Scientist: What surface does this nanobody cover on its target, a Bacteroidota secretion system C-terminal sorting domain-containing protein?

Target: MVRISIFDLENDLLEQGLSSDHSDNSMLEIYPNPTSSSIRIKNLFSTFEQSAFILYDMTGRVVMKHQIPNGIFTFELDLGMLANGVYQLQIRTANTLQTRKIILEH

Starting nanobody: DVQLVESGGGLVQAGGSLGLSCAASGTIFSINSMGWYRQAPGKQREMVATSYSAGGTLYADSAKGRFTISRDNAKNTVYLQMNSLKPEDTAVYYCNYGELLSADDDNQYWGQGTQVTVSS

Predicted complex (target, then binder):
């Protein structure tokens, strides 16, 4: 479900009986995925602070990278001119690093 | 070593349109970003729009729907079409060029800035 996206690391740690509350702030929604053009990245419970995104192509090259403005809950990336394929989106904060596969088909 | 040449800017009435351009020359890294930041008096510089050589685009919320960034990779030139301008868009607009060498490397270059003034 793309509306509410909880990264599975927190669920895996809970299934294993490990605490994940500080290492897995996985309350990001990323939608649509697959996408034909744009994705929206939404932080469900807090604003982005001291955060950046990095988008890698399937060869591991950085193709987009930017700081995320402090104090926002959501931002949009327009991928419509990128080549079709699979990308890895990384969101870095002061305390966390989260990675999501993005599928672009247009 | 990269040099940026900005053009455009000027005075326009609210509701009007203006186009900016910025050409990069010198030693250009093929995987790069080019975009526009702005700084109004008494405010911090903020990103407006960024275009990536691979084809991605990022807009600030304040620009979305009104501004369009585009680029010509063969000329290493980025354009910003600004429509439906408001007095709040009054600022110095700076071209920015960044080299996407890795997740951690941040080589950036800045233009001299061009004034955009939107009268009410």
């Amino acid at each position: 479900m793309v509306r509410i996206s909880i990264f599975d690391l927190e669920n895996d740690l809970l299934e294993q009986g490990l605490s994940s509350d500080h290492s897995d702030n996985s309350m990001l929604e990323i939608y649509p995925n697959p996408t034909s053009s744009s994705i929206r990245i939404k932080n469900l419970f807090s604003t982005f602070e001291q955060s950046a995104f990095i988008l890698y192509d399937m060869t591991g090259r950085v193709v987009m990278k930017h700081q995320i403005p402090n104090g926002i809950f959501t931002f949009e990336l327009d991928l419509g001119m990128l080549a079709n394929g699979v990308y890895q989106l990384q969101i870095r904060t002061a305390n966390t690093l989260q990675t999501r596969k993005i599928i672009l088909e247009h | 070593d990269v040099q940026l040449v900005e053009s455009g800017g000027g005075l326009v009435q609210a509701g009007g349109s203006l186009g900016l351009s910025c050409a990069a020359s010198g030693t250009i890294f093929s995987i790069n970003s080019m975009g526009w930041y702005r700084q109004a008096p008494g405010k911090q510089r903020e990103m407006v729009a960024t275009s990536y050589s691979a084809g991605g685009t990022l807009y600030a919320d304040s620009a979305k729907g009104r501004f369009t960034i585009s680029r010509d990779n063969a000329k290493n030139t980025v354009y910003l079409q600004m429509n439906s301008l408001k007095p709040e868009d009054t600022a110095v607009y700076y071209c920015n060029y960044g080299e996407l060498l890795s997740a951690d490397d941040d080589n950036q270059y800045w233009g001299q800035g061009t004034q955009v003034t939107v009268s009410s």

Colleague: Mostly strands, including the target's Val63 to His66 stretch, met by the binder's CDR2, CDR3 and framework. Numbering is sequential along each chain, not by antibody convention. Nothing is measured in a lab: structures and outcomes alike are computed.

Scientist: What does the first trial, L58H+L100M, do?

Colleague: The predicted effect is strongly negative. The binder's Leu58 in CDR2 lies against the target's Phe53 and His66, and Leu100 in CDR3 along target residues Val62 to Lys65. The variant has no reliable placement, so neither edit can be singled out.

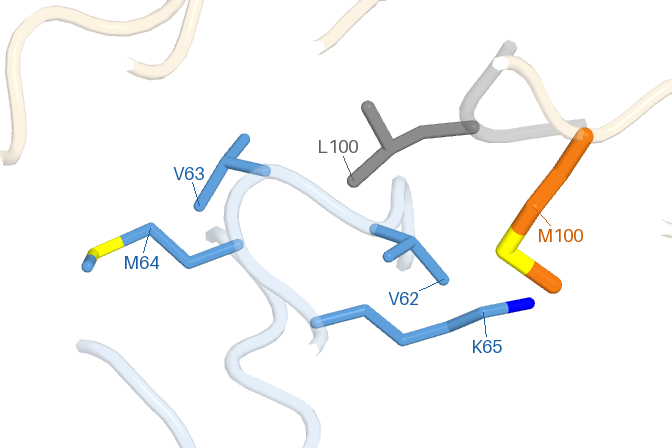
L100M overlaid on the earlier pose near Val62 to Lys65, with the old side chain gray, the new orange and target residues blue. Here and below, any dashes link polar atoms that lie close in one sampled model; the text goes by what most predictions agree on, which may be fewer bonds.

Scientist: And L58K+A103E?

Colleague: Again the predicted effect is very negative, with no trustworthy pose. The binder's Ala103 in CDR3 normally rests on the target's Ile54. Both edits put charges at nonpolar contacts, which may be costly.

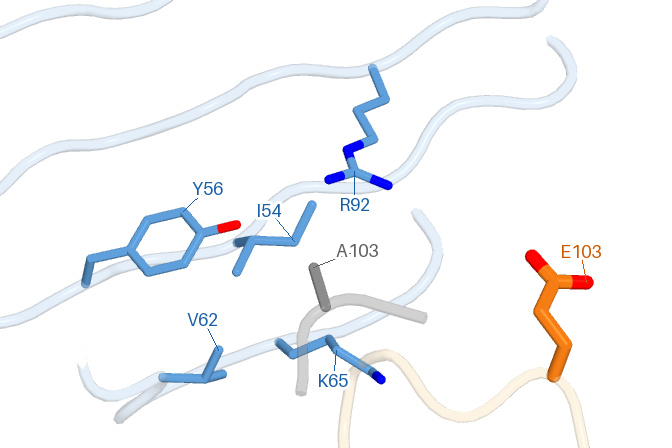
A103E overlaid on the earlier pose near Ile54, Lys65 and Arg92.

Scientist: How about T50V+D105F?

Colleague: The predicted effect is positive, and this becomes the current lead. Binder position 50 in CDR2 only grazes the target's His66 either way. In CDR3, Asp105's backbone hydrogen bond to the target's Lys65 gives way to Phe105 lying across target Ala52, Lys65, His66 and Gln67. That added packing may help, though the edits come together.

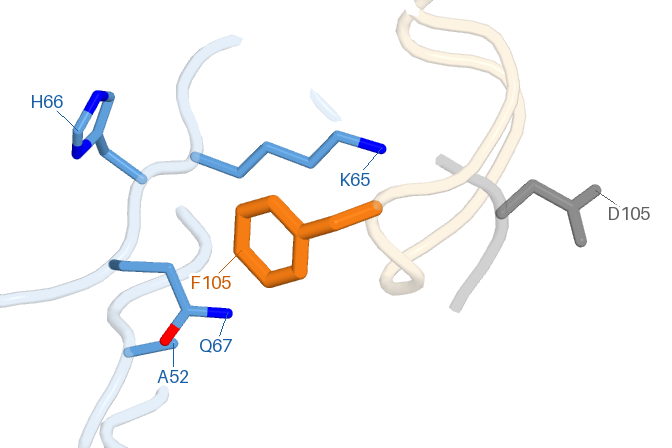
D105F near Ala52, Lys65, His66 and Gln67, with the old binder overlaid on the new pose.

Scientist: What happens with V50K+Y52E?

Colleague: A large negative effect is predicted, and the pose becomes uncertain. In the current lead, CDR2's Tyr52 sits against the target's Met64 and Lys65 and hydrogen-bonds to the Lys65 backbone. Glutamate lacks that ring, and lysine adds a neighboring charge; either could interfere.

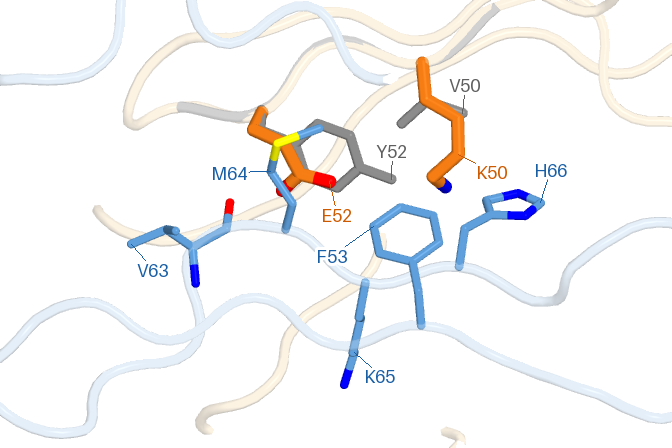
V50K+Y52E overlaid on the earlier pose near Phe53 and Val63 to His66.

Scientist: What about G55Q+L100F?

Colleague: The predicted effect is sharply negative. The binder's Gly55 in CDR2 skims the target's Asp78, Met81 and Leu82, while Leu100 covers target Val62, Val63 and Lys65. Both replacements are bulkier, but without a dependable pose, crowding is only a guess.

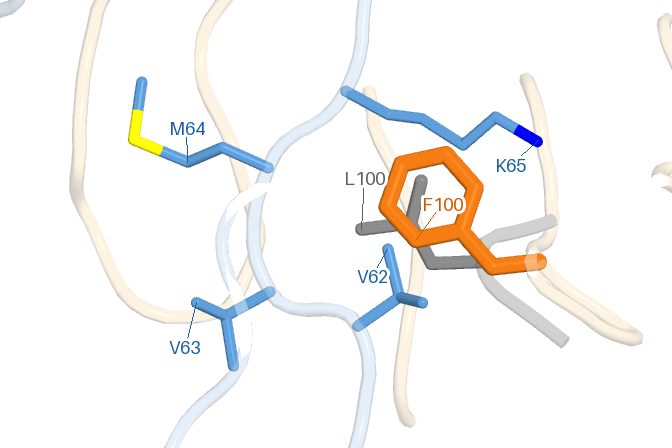
L100F near Val62 to Lys65.

Scientist: And Y52V+F105Y?

Colleague: This trial's predicted effect is heavily negative, with no credible placement. Valine has neither the binder's Tyr52 ring nor its hydroxyl, whereas Tyr105 keeps a ring. I suspect position 52, without proof.

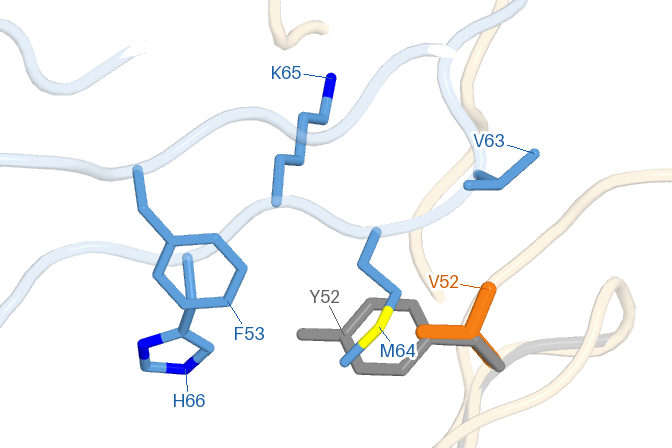
Y52V overlaid on the earlier pose near Phe53 and Val63 to His66.

Scientist: How does G56N+L58Q fare?

Colleague: Its predicted effect is strongly negative, and the pose is unresolved. The binder's Gly56 in CDR2 brushes the target's Met64, Asp78 and Leu82. Asparagine may restrict that turn, or glutamine may suit the target's Phe53 less than leucine does.

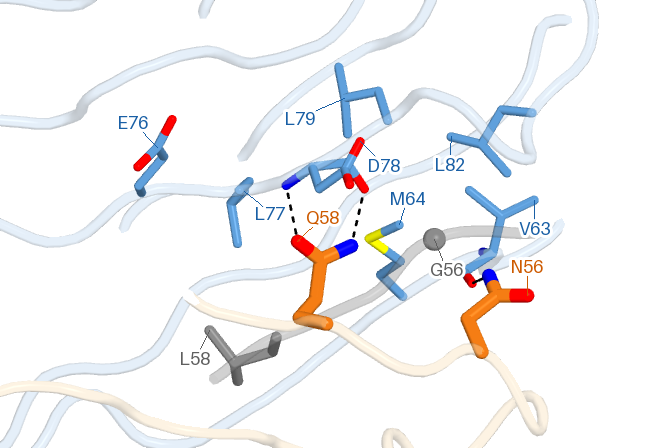
G56N+L58Q near Val63, Met64, Glu76 to Leu79 and Leu82.

Scientist: What comes of Y52F+F105D?

Colleague: A very negative predicted effect. The binder's Phe52 contacts target Phe53, Met64, His66 and Leu77, but lacks the hydrogen bond to Lys65, and Asp105 gives up the ring's packing. Elsewhere the binder's Asn32 gains a bond to the target's Lys65 while Ser102 loses one, and Met47 and Leu58 leave target His66. The missing hydroxyl may unsettle the fit.

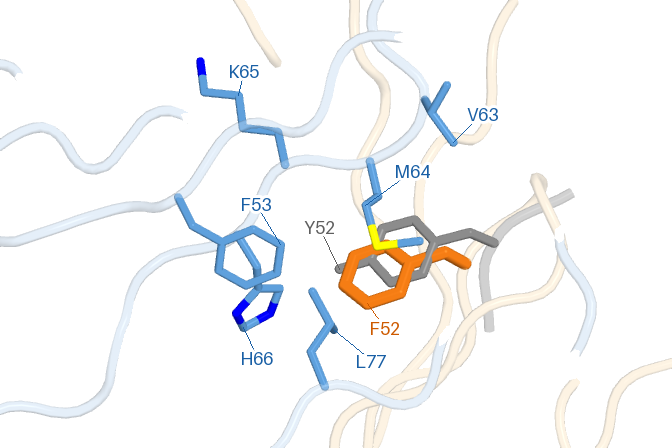
Y52F near Phe53, Val63 to His66 and Leu77.

Scientist: And E99R+F105Y?

Colleague: The predicted effect is neutral, so the current lead stays. In CDR3, Arg99 loses glutamate's faint contact with the target's Lys65, Tyr105 only grazes that lysine, and Leu100 leaves target Val63. Phe105's packing thus seems dispensable, which also points toward Y52V in the earlier pairing.

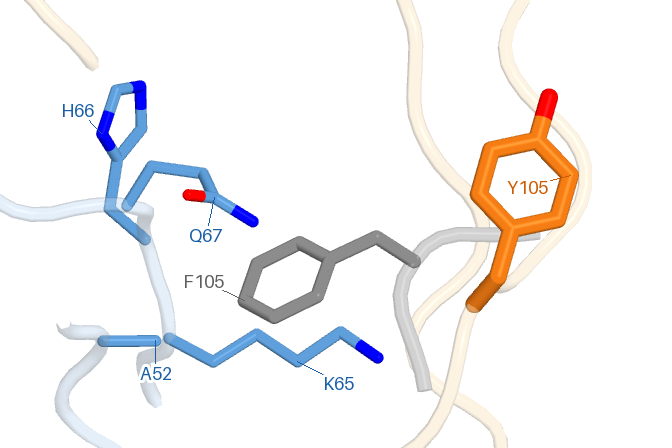
F105Y near Ala52, Lys65, His66 and Gln67.

Scientist: What does L100M+S102I do?

Colleague: Here the predicted effect is negative. The binder's Met100 trades target Lys65 for Met64, while Ile102 keeps serine's backbone bond to Lys65. The binder's Asp106 gains a salt bridge to that lysine, but Ala103 leaves target Ile54. CDR3 may be seated less well.

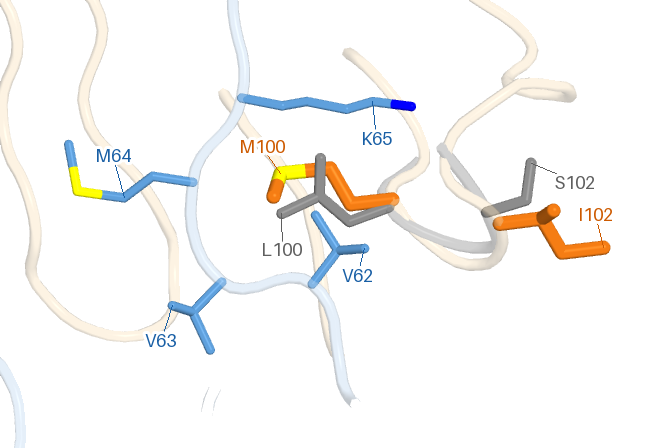
L100M+S102I near Val62 to Lys65, with the old binder overlaid on the new pose.

Scientist: How about A54S+F105W?

Colleague: The effect is predicted to be negative. CDR2's Ser54 keeps alanine's contact with the target's Val63 and adds a hydrogen bond to its backbone. The binder's Trp105 retains target Ala52, Lys65 and His66 but loses Gln67. These small changes don't explain the decline.

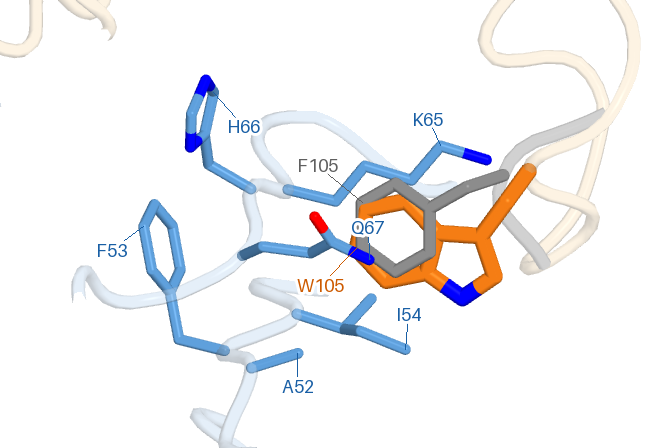
F105W near Ala52 to Ile54 and Lys65 to Gln67.

Scientist: And T57I+F105N?

Colleague: A positive effect is predicted, making this the current lead. CDR2's Ile57 keeps threonine's backbone-to-backbone hydrogen bond with the target's Asp78 and now also leans on that residue. The binder's Asn105 hardly reaches target Lys65, but Asp106 forms a salt bridge to it. Either new contact could contribute.

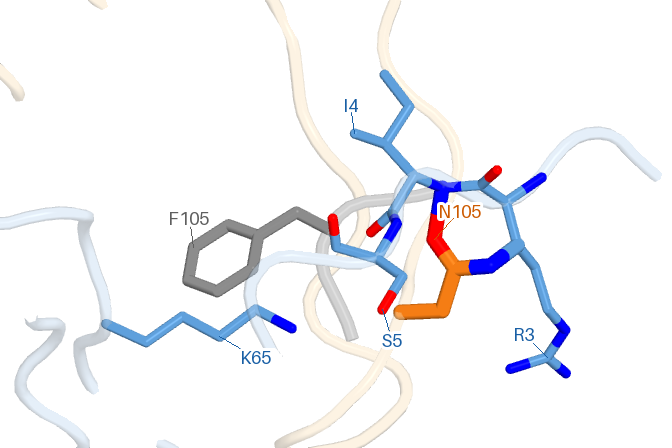
F105N near Arg3, Ile4, Ser5 and Lys65, with the old binder overlaid on the new pose.

Scientist: What happens with Y52M+L100V?

Colleague: The predicted effect is severely negative, and the pose moves. The binder's Met52 meets target Phe53 and His66 instead of Met64 and Lys65, and Val100 adds target Val62 to its Lys65 contact. The binder's Tyr37 loses target His66 and Ala54 loses Val63; new contacts from binder Ile31 and Met47 apparently don't compensate.

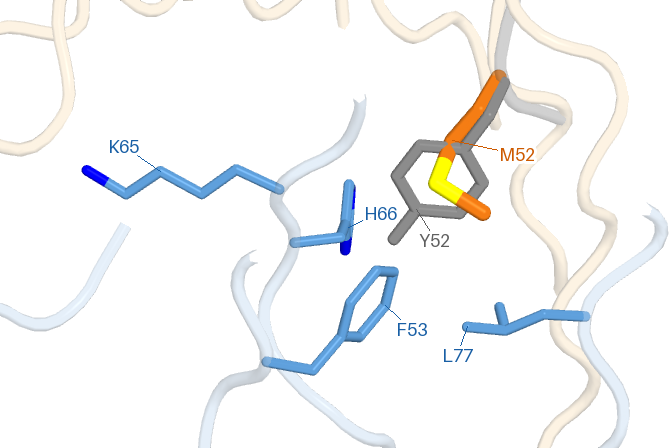
Y52M near Phe53, Lys65, His66 and Leu77, with the old binder overlaid on the new pose.

Scientist: What about N105I+N107I?

Colleague: The predicted effect is essentially nil, and the current lead stands. The binder's Ile105 gains a backbone bond to the target's Lys65 as Asp106 loses its salt bridge, perhaps an even trade. CDR3 position 107 makes no lasting contact either way.

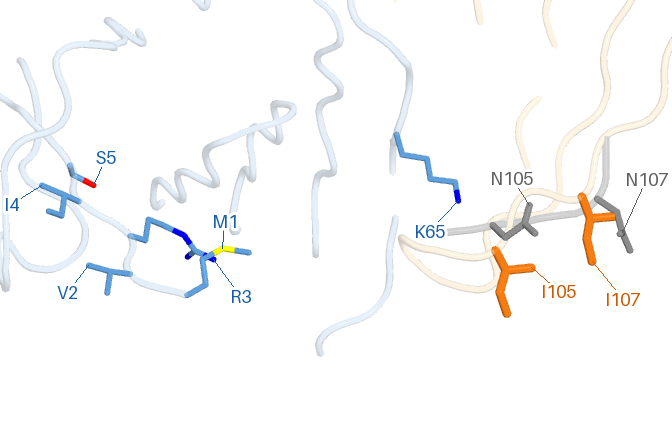
N105I+N107I near Met1 to Ser5 and Lys65.

Scientist: And Y52F+Q108S?

Colleague: The predicted effect is strongly negative. The binder's Phe52 again lacks the bond to target Lys65, touching Phe53, Met64 and His66. Binder Tyr37 and Ala103 lose their packing on target His66 and Ile54, respectively. Since CDR3 position 108 makes no lasting contact before or after, the missing hydroxyl is the likelier cause.

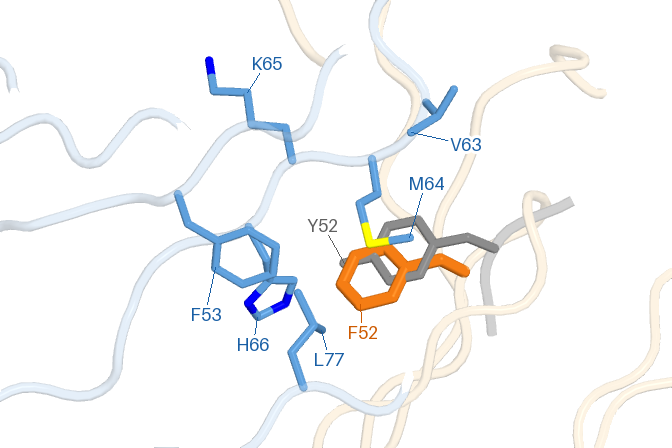
Y52F near Phe53, Val63 to His66 and Leu77.

Scientist: How does G56N+L100M turn out?

Colleague: A large negative effect is predicted. The binder's Asn56 hydrogen-bonds to the target's Val63 backbone and presses on Met64 and Leu82, while Met100 moves from target Lys65 to Val62 and Val63. Binder Ile57 stops packing on target Asp78, and Ala103 on Ile54. The new contacts may come at the expense of existing ones.

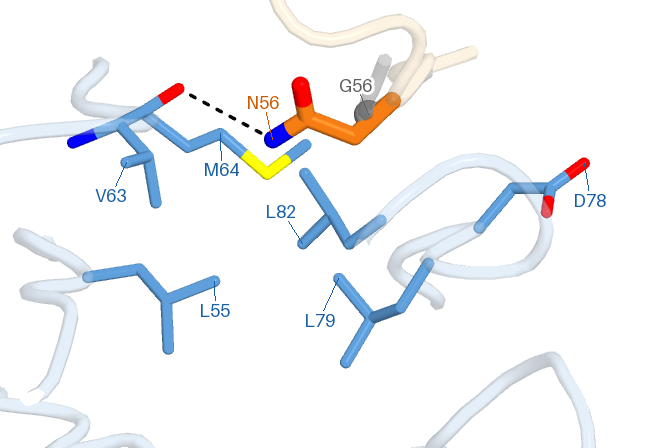
G56N near Val63, Met64, Asp78 and Leu82.

Scientist: Which design is best overall?

Colleague: The lead from T57I+F105N. It differs from the start by T50V+T57I+D105N, ranks above it and has a confidently predicted interface.

Final nanobody: DVQLVESGGGLVQAGGSLGLSCAASGTIFSINSMGWYRQAPGKQREMVAVSYSAGGILYADSAKGRFTISRDNAKNTVYLQMNSLKPEDTAVYYCNYGELLSADNDNQYWGQGTQVTVSS

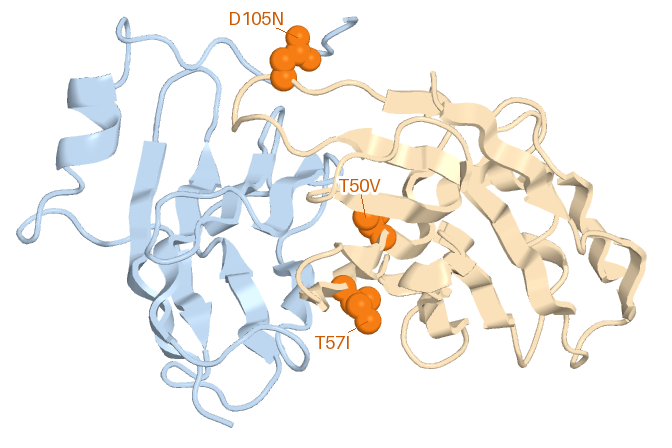
The final complex, target pale blue and binder pale orange, with side chains that differ from the start as orange spheres.

Scientist: So what does this target want from a binder?

Colleague: The predictions favor a close fit to its Val63 to His66 strand. The binder's Tyr52 supplies a ring and a hydrogen bond to the target's Lys65 backbone, while binder Ser102 and Ala103 bond to that lysine through their backbones. Binder Tyr37, Met47 and Leu58 surround target His66. The binder's acidic Asp104 and Asp106 pair with target Arg92 and Lys65, and binder Lys64 with target Glu76.

On the binder, they favor leucine at 58 and 100, small residues at 54 to 56 and 103, and isoleucine at 57, while 105 accepts varied side chains. They disfavor replacing Tyr52 or Leu100, making 58 polar, or enlarging the CDR2 glycines. Because every trial pairs edits, each preference remains an inference.